# Replacements in a minibinder against RsmC

The target is the 16S rRNA G1207 methylase RsmC from Actinomycetes, possibly a single domain of it.

Target sequence: MIDISVDSTAYQFTVSSGVFSANRLDPGTAVLFRKAPRPGRGVFLDLGCGYGPISCVFAHQSPKVTMYAVDVNERALELVHENALALGVTDRVIAAKPDDVPADVVFDGIYSNPPIHVGKEALHEMLLRWLPRLGPDAEAWLVVARHLGGDSLRDWLVAQGWSAEKHASQKGYRILKVGRAETE

Starting binder: MTKAEEAAAFRAEIDALTAELDRQPPSEEVRRRLLRLARRIYRFRRRPGVSALAGRPTLKRLDFAMQRATQ

Folding the sequences together gives this model.
Amino acid sequence: MIDISVDSTAYQFTVSSGVFSANRLDPGTAVLFRKAPRPGRGVFLDLGCGYGPISCVFAHQSPKVTMYAVDVNERALELVHENALALGVTDRVIAAKPDDVPADVVFDGIYSNPPIHVGKEALHEMLLRWLPRLGPDAEAWLVVARHLGGDSLRDWLVAQGWSAEKHASQKGYRILKVGRAETE
Amino acid sequence: MTKAEEAAAFRAEIDALTAELDRQPPSEEVRRRLLRLARRIYRFRRRPGVSALAGRPTLKRLDFAMQRATQ
């Protein structure tokens, strides 16, 4: 169990060996909670969700928000469902493997604190797969550690044709705001 | 047991736990049983073509029971 506080609300999350081993909320996720805008309504993606702190907190805070909590780790997805139940939000937190997300779902936003150990190529592949699922005015909010190439990720996203900018930095983490590039 | 009968059994199990809460809320024992049931429901819903049999109405029942068990 991890006890965390978000916006002065206490949450207790179940974690287990093999999904997460730390005794506290990931520092990058904490920066995302402090610096990224909260979803108000619509359908959102939590990409690389782990035990589901982003998905569960957002769904709990906003009753009109549906979260797709996506991870390749089956044990993570079981934890997401249990954690969503503990908050009474299983009907709005959908734990799914990448291939189980319906192809016609368009996201009103994407949130991601990707695991640091996936490597650069895996991160790029993930973003190329999922960023096109953003709606026309929707934005992605990505957490990246500064020492792991936050500036190079921004530049790469721009080179791929996305609008990408530094939204915030705190405690060695960057929040990138990513959206579709403006057309002339 | 058919898939539809299996899904109905999940709903009956939720309803039985809810009835226990009418006598003694909040209940840590019922809370743990709801978490184990949720795991079984999650695994059921992953099977091809069955997620709608235990869809949003079933999940809302589960969420309501959990709110009762923890409040």
């Amino acid at each position: 169990m991890i006890d965390i506080s978000v916006d002065s609300t206490a949450y207790q999350f179940t974690v287990s060996s093999g999904v997460f081993s730390a005794n506290r909320l990931d520092p990058g996720t904490a920066v995302l909670f402090r610096k990224a805008p909260r979803p108000g309504r619509g359908v959102f993606l939590d990409l690389g969700c782990g035990y589901g702190p982003i998905s569960c907190v957002f769904a709990h805070q906003s009753p009109k928000v549906t979260m797709y909590a996506v991870d390749v780790n089956e044990r993570a997805l079981e934890l997401v469902h249990e954690n969503a139940l503990a908050l009474g939000v299983t009907d709005r937190v959908i734990a799914a493997k990448p291939d189980d997300v319906p192809a016609d779902v368009v996201f009103d936003g994407i949130y991601s604190n990707p695991p640091i150990h996936v490597g650069k190529e895996a991160l790029h592949e993930m973003l190329l797969r999922w960023l096109p699922r953003l709606g026309p005015d929707a934005e992605a909010w990505l957490v990246v550690a500064r020492h792991l190439g936050g500036d190079s990720l921004r530049d790469w996203l721009v080179a791929q044709g996305w609008s990408a900018e530094k939204h915030a930095s705190q405690k060695g983490y960057r929040i990138l705001k990513v959206g579709r590039a403006e057309t002339e | 047991m058919t898939k539809a009968e299996e899904a109905a059994a999940f709903r009956a199990e939720i309803d039985a736990l809810t009835a226990e809460l009418d006598r003694q809320p909040p209940s840590e024992e019922v809370r743990r049983r709801l978490l184990r049931l949720a795991r079984r429901i999650y695994r059921f819903r992953r099977r091809p073509g069955v997620s709608a049999l235990a869809g949003r109405p079933t999940l809302k029942r589960l969420d309501f029971a959990m709110q009762r068990a923890t409040q």

Structures and outcomes alike are computed rather than measured, with each effect judged by comparing modelled interfaces.

1. Leu35, in the binder's second helix, rests against target Glu82. What happens to binding with Leu35→Phe? Result: It is predicted to become much weaker, so the starting design remains the running best. The mutant has no reliable placement on the target. A rigid aromatic ring may fit poorly where the smaller leucine sat.

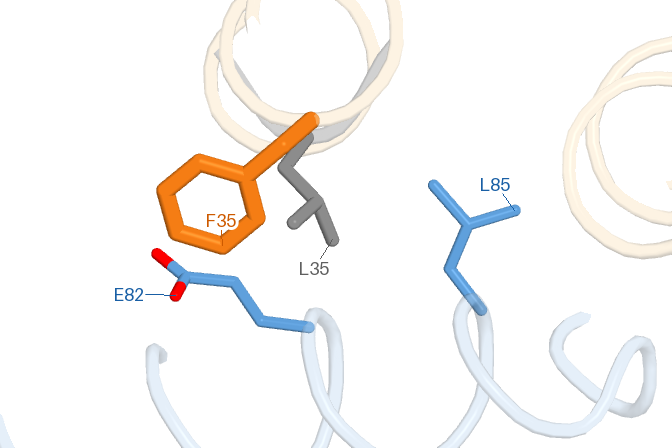
Leu35→Phe, overlaid on the earlier pose near target Glu82 and Leu85, with the old side chain gray, the new one orange and target residues blue. Only one of the repeated predictions is pictured each time, with dashes for its possible hydrogen bonds; only those that persist from model to model count as bonds in the text.

2. Binder Leu34 grazes target Leu85, and Tyr42 lies against target Leu77, Glu78 and His81. Arg56, in the binder's third helix, forms a salt bridge with target Asp91. Would Leu34→Ile, Tyr42→Asp and Arg56→Trp make the binder better? Result: Probably not; the prediction is far worse, and the binding position becomes uncertain. Aspartate would trade a broad ring for a negative charge near Glu78, and tryptophan cannot keep the salt bridge. No single replacement can be blamed.

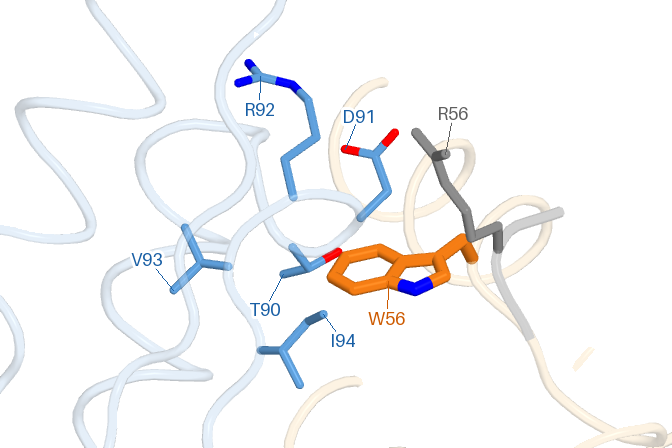
Arg56→Trp, overlaid on the earlier pose beside target residues Thr90 to Ile94.

3. Binder Leu34 only brushes target Leu85, while Arg43 pairs with target Glu78. Will the Leu34→Met, Arg43→Met mutant bind worse? Result: Yes, far worse in the prediction, with no dependable bound structure. Methionine has much of arginine's reach but none of its charge, so losing that pairing is a plausible cause, though position 34 may contribute.

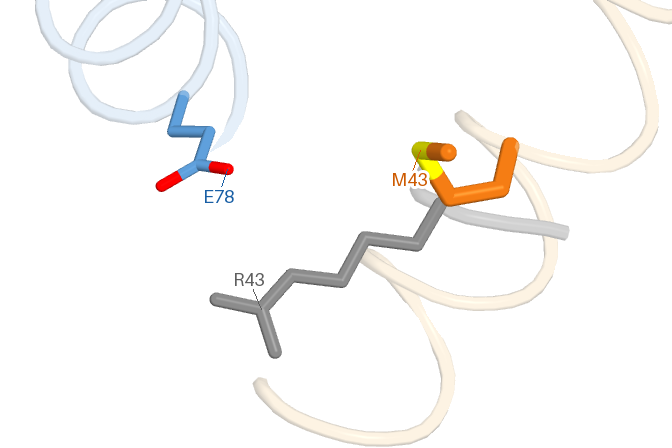
Arg43→Met near target Glu78.

4. Binder Arg46, in the second helix, forms a salt bridge with target Glu74 and touches the like-charged target Lys97. Should we worry about Arg46→Asn? Result: Yes, binding is predicted to worsen, and the mutant cannot be placed with confidence. Asparagine is short and neutral. The attraction to Glu74 seems to be worth more than any relief from repulsion by Lys97.

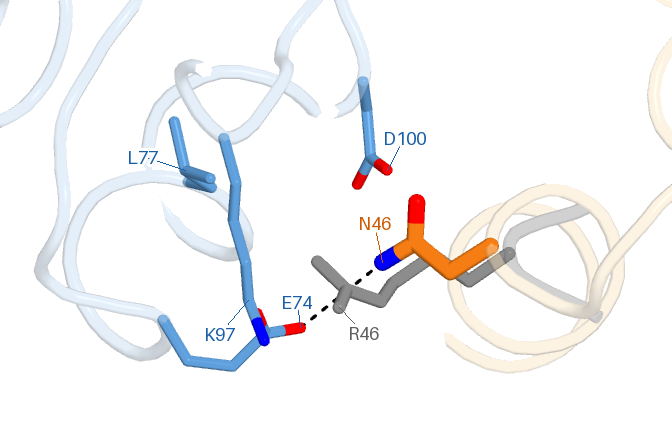
Arg46→Asn among target Glu74, Leu77, Lys97 and Asp100.

5. Binder Arg56 pairs with Asp91 in a target loop. Does Arg56→Phe help, hurt or make no difference? Result: It hurts predicted binding badly, leaving no convincing docked position. This replacement stands alone, so the loss belongs to position 56. A nonpolar ring is probably a poor substitute for a positive charge beside the aspartate.

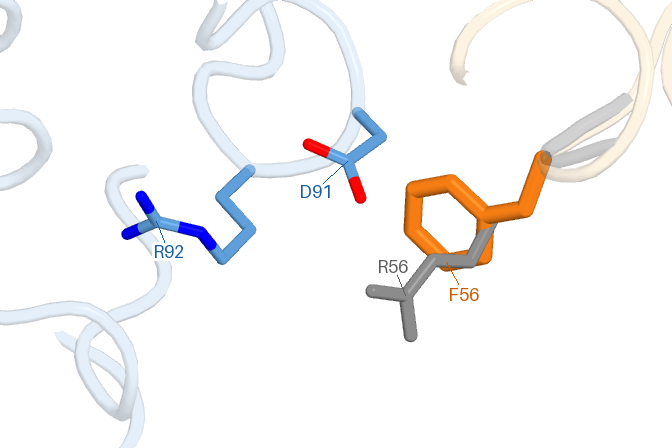
Arg56→Phe, overlaid on the earlier pose near target Asp91 and Arg92.

6. Binder Leu35 touches target Glu82, Arg56 pairs with target Asp91, and Lys60 rests against that same aspartate. What happens with Leu35→Met, Arg56→Lys and Lys60→Tyr? Result: Predicted binding falls sharply, and no arrangement of the complex is trustworthy. Position 56 stays positive, but position 60 loses its charge beside Asp91. That may matter, although the three effects cannot be separated.

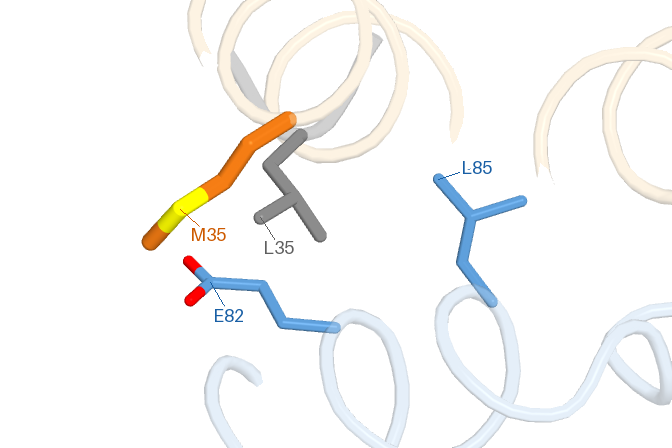
Leu35→Met, overlaid on the earlier pose near target Glu82 and Leu85.

7. Binder Tyr42 covers target Leu77, Glu78 and His81, and Arg56 pairs with target Asp91. Binder Asp63, in the third helix, hydrogen-bonds to the target loop from Val89 to Asp91, close to Asp91's negative charge. Would Tyr42→Phe, Arg56→Lys and Asp63→Asn improve the binder? Result: Probably, yes; the prediction is better, and this mutant becomes the running best. Asn63 hydrogen-bonds to the backbone of target Gly88 and Thr90, and also bonds with the Thr90 and Asp91 side chains. Phe42 touches target His81 and Thr90, while Lys56 only skims Asp91. Binder Ala38 loses its backbone bond to His81, and Arg43 its salt bridge. A neutral amide at 63 plausibly keeps the loop bonded without repelling it, but this mutant cannot apportion the credit.

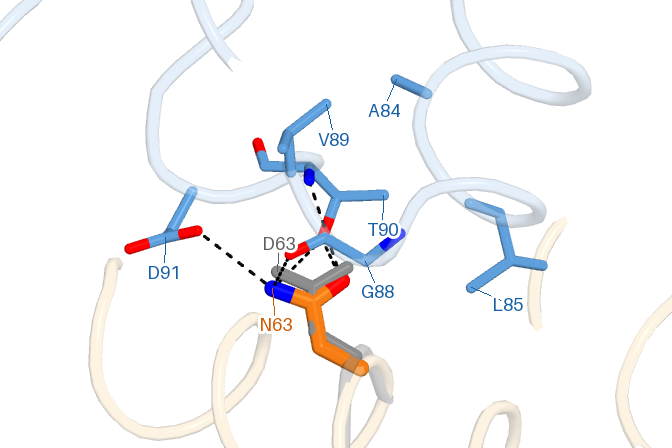
Asp63→Asn beside target Ala84, Leu85 and residues Gly88 to Asp91.

8. Ala7, in the binder's first helix, has no lasting target contact, and binder Leu35 rests on target Glu82. Will the Ala7→Ile, Leu35→Arg mutant bind worse? Result: No, it is predicted to bind better, and both replacements enter the running best. Ile7 makes no lasting contact either, and Arg35 merely grazes target Leu85. Binder Ala38 regains its bond to His81 and Phe42 meets Leu77 and Glu78 in place of Thr90, while binder Arg39 loses a salt bridge with Glu82. The second helix may sit differently, but neither new side chain directly explains the gain.

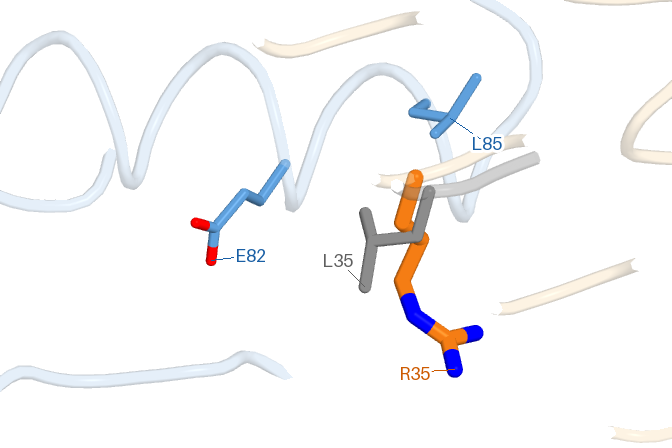
Leu35→Arg near target Glu82 and Leu85.

9. Binder Lys60 touches target Asp91, and Asn63 hydrogen-bonds along the target loop from Gly88 to Asp91. Is there cause for concern over Lys60→Ile with Asn63→Arg? Result: Yes, predicted binding is far worse, and the binder has no assured position. Arginine may be too long for the place that asparagine fills, and isoleucine offers the aspartate no charge. Either could be responsible.

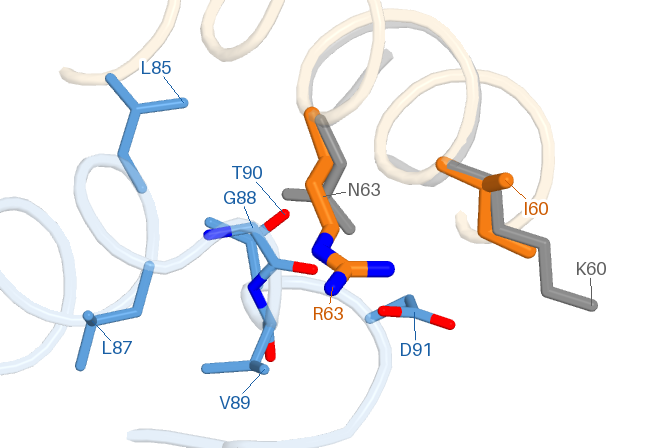
Asn63→Arg and Lys60→Ile, overlaid on the earlier pose beside target Leu85 and residues Leu87 to Asp91.

10. In the running best, binder Phe42 lies on target Leu77, Glu78, His81 and Ala95, and Arg43 is again seen paired with target Glu78. Are Phe42→Ser and Arg43→Met together helpful, harmful or neutral? Result: Very harmful in the prediction, which yields no reliable complex. Serine is too small to cover that patch and methionine cannot form a salt bridge, so both may cost something.

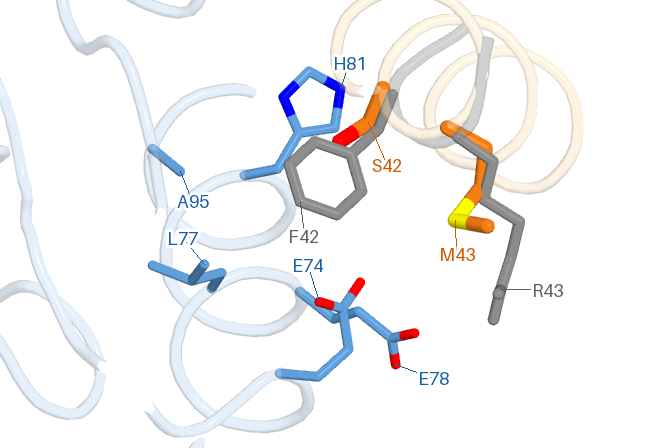
Phe42→Ser and Arg43→Met, overlaid on the earlier pose near target Glu74, Leu77, Glu78, His81 and Ala95.

11. Binder Phe42 contacts Leu77, Glu78 and His81 on a target helix and Ala95 on a target strand. What happens with Phe42→Tyr, the starting residue? Result: Binding is predicted to weaken. Tyrosine keeps the helix contacts and hydrogen-bonds to target Glu74, but no longer touches Ala95. The hydroxyl may shift the ring from its preferred seat, and the added bond does not compensate. This suggests that phenylalanine contributed to the gain in mutant 7.

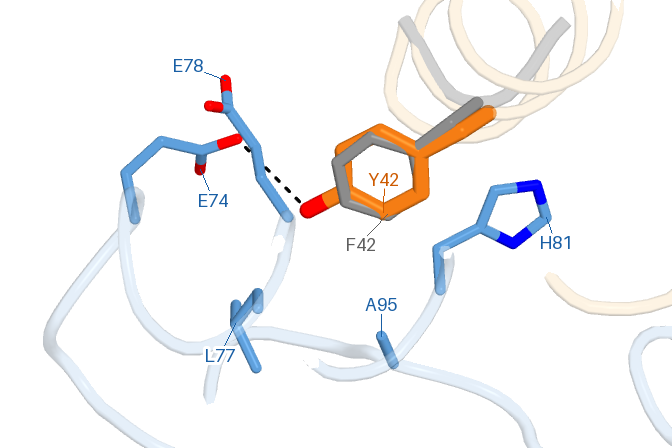
Phe42→Tyr among target Glu74, Leu77, Glu78, His81 and Ala95.

12. With binder Phe42 still spanning target Leu77, Glu78, His81 and Ala95, would Phe42→Met be an improvement? Result: Probably not; the prediction looks worse. Methionine touches Glu78 and His81 but misses Leu77 and Ala95. Being nonpolar is apparently not enough, and a flat ring seems to cover this surface better than a slender, flexible chain.

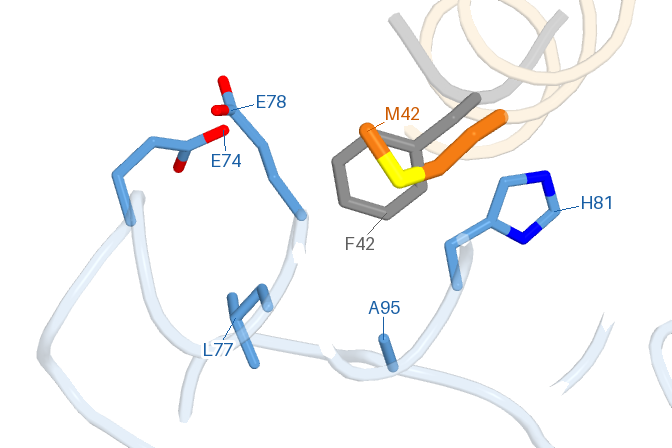
Phe42→Met among target Glu74, Leu77, Glu78, His81 and Ala95.

13. In the binder's third helix, Leu59 touches target Thr90 and Asp91 and bonds to Thr90 through its backbone. Binder Gln67 touches target Gly88 and hydrogen-bonds to the backbone of target Ala86. Will the Leu59→Tyr, Gln67→Leu mutant bind worse? Result: Yes, it is expected to bind much worse, and its placement is in doubt. Tyrosine may crowd the loop, while leucine cannot make glutamine's side-chain hydrogen bond. Their shares of the loss are unknown.

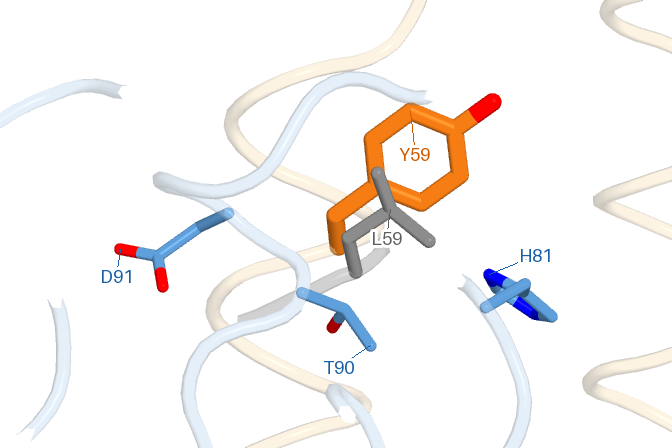
Leu59→Tyr near target His81, Thr90 and Asp91.

14. Binder Ala38, in the second helix, hydrogen-bonds through its backbone to target His81. Should Ala38→Gly worry us? Result: No, it is predicted to strengthen binding, and Gly38 joins the running best. The bond to His81 survives, while binder Leu59 loses its backbone bond to Thr90. Glycine usually destabilizes a helix, but here removing the methyl group may allow a closer approach. The contacts alone do not explain the gain.

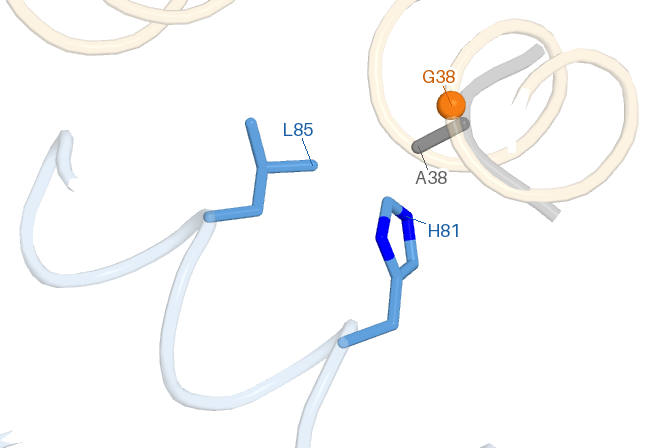
Ala38→Gly near target His81 and Leu85.

15. Binder Ile14 and Glu20, in the first helix, and Phe64, in the third, make no consistent contact with the target. Do Ile14→Met, Glu20→Arg and Phe64→Ala help, hurt or do neither? Result: They are about neutral in the prediction, and are not carried forward. The new side chains also stay off the target, although binder Arg35 now rests on target Leu85. Their lack of contact probably accounts for the tolerance.

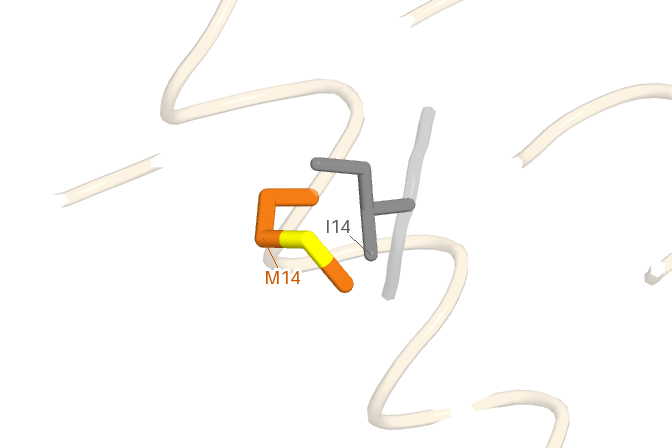
Ile14→Met, with no target residue near enough to draw.

16. Binder Lys60, in the third helix, lies against target Asp91. What happens to binding with Lys60→Phe? Result: It becomes much weaker in the prediction. Phenylalanine still touches Asp91, so contact alone is insufficient. Lysine's positive charge probably suits this acidic spot even without a salt bridge, an idea consistent with the mutants carrying tyrosine or isoleucine here.

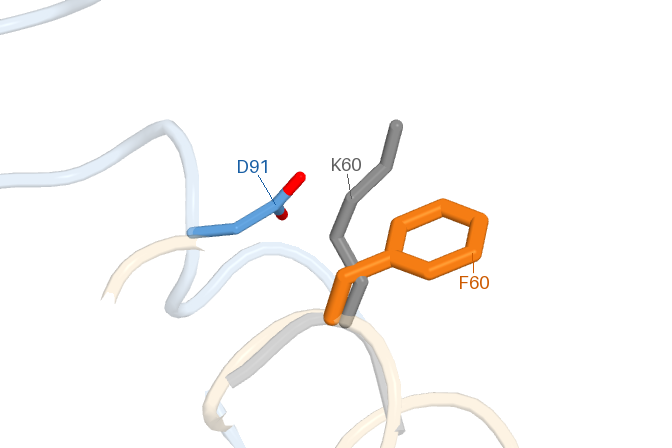
Lys60→Phe beside target Asp91.

17. Binder Ile14 has no lasting target contact, Phe42 rests on target Leu77, Glu78 and His81, and Leu53, in the third helix, touches target Ile94. Would Ile14→Met, Phe42→Trp and Leu53→Gly make the binder better? Result: Probably not; predicted binding is far worse. Trp42 keeps the ring's contacts and reaches target Ala95, Arg35 settles on Leu85, and Met14 stays clear. However, Gly53 loses Ile94, and binder Leu59 loses Asp91. Glycine may loosen the third helix, or tryptophan may be too bulky; neither is tested alone.

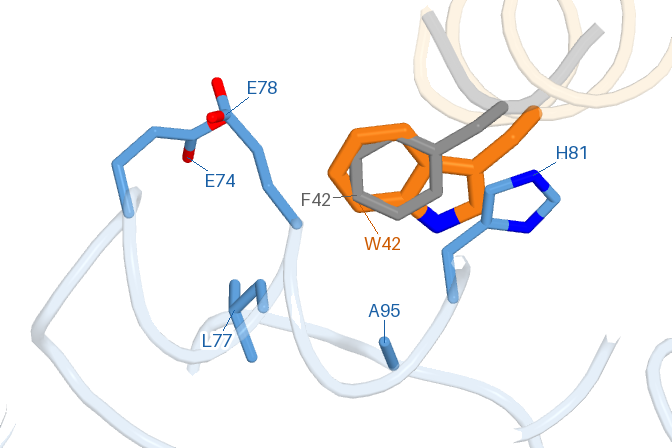
Phe42→Trp among target Glu74, Leu77, Glu78, His81 and Ala95.

18. Binder Gly55, in the third helix, makes no consistent target contact. Will the Gly55→Val mutant bind worse? Result: No, it is predicted to bind better, and it becomes the running best. Valine itself stays off the target, but binder Arg45 and Ala52 now touch target Ile94, and Lys56 forms a salt bridge with Asp91. The effect seems indirect: replacing a flexible glycine may steady the helix and position its neighbours.

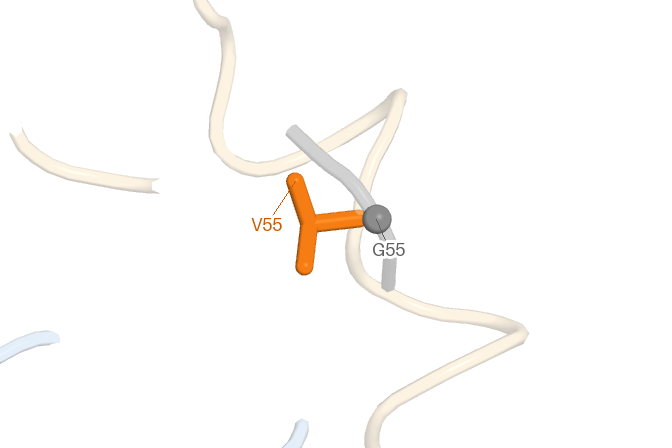
Gly55→Val, with no target residue near enough to draw.

The overall best is mutant 18, which carries Ala7→Ile, Leu35→Arg, Ala38→Gly, Tyr42→Phe, Gly55→Val, Arg56→Lys and Asp63→Asn. It is predicted to bind far better than the starting design, with a confidently modelled interface.

Final binder: MTKAEEIAAFRAEIDALTAELDRQPPSEEVRRRLRRLGRRIFRFRRRPGVSALAVKPTLKRLNFAMQRATQ

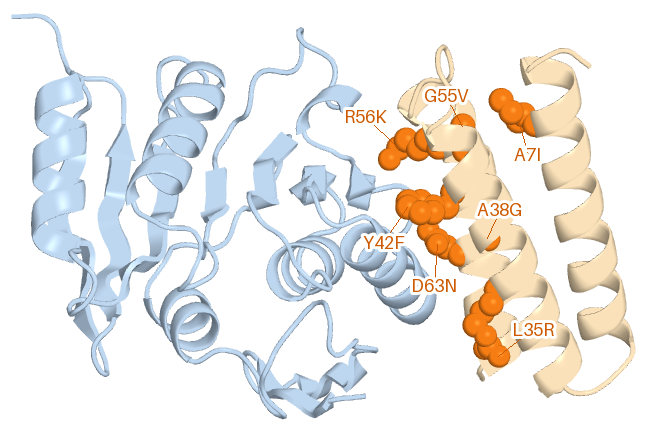
The final complex, with the target pale blue, the binder pale orange and side chains that differ from the start as orange spheres.

On the binder's second helix, the predictions favor phenylalanine at 42, covering target Leu77, Glu78, His81 and Ala95, ahead of tyrosine or methionine. They also favor glycine at 38, whose backbone bonds to His81, and arginine at 46 to pair with Glu74.

On the third helix, they favor positive side chains at 56 and 60 beside target Asp91, and valine over glycine at 55. The best design also bonds a compact, neutral Asn63 to the target loop from Gly88 to Asp91, though that replacement is never tested alone. Binder Leu59 on Thr90 and Asp91, Leu62 and Met66 on Leu85, Gln67 on Ala86 and Gly88, and Arg45 and Ala52 on Ile94 complete the interface.

The predictions argue against phenylalanine at 35, 56 or 60 and against a short, neutral residue at 46. Less certainly, because the replacements come in combinations, they discourage small polar residues at 42, loss of the charge at 43, and bulkier side chains at 59 or 63.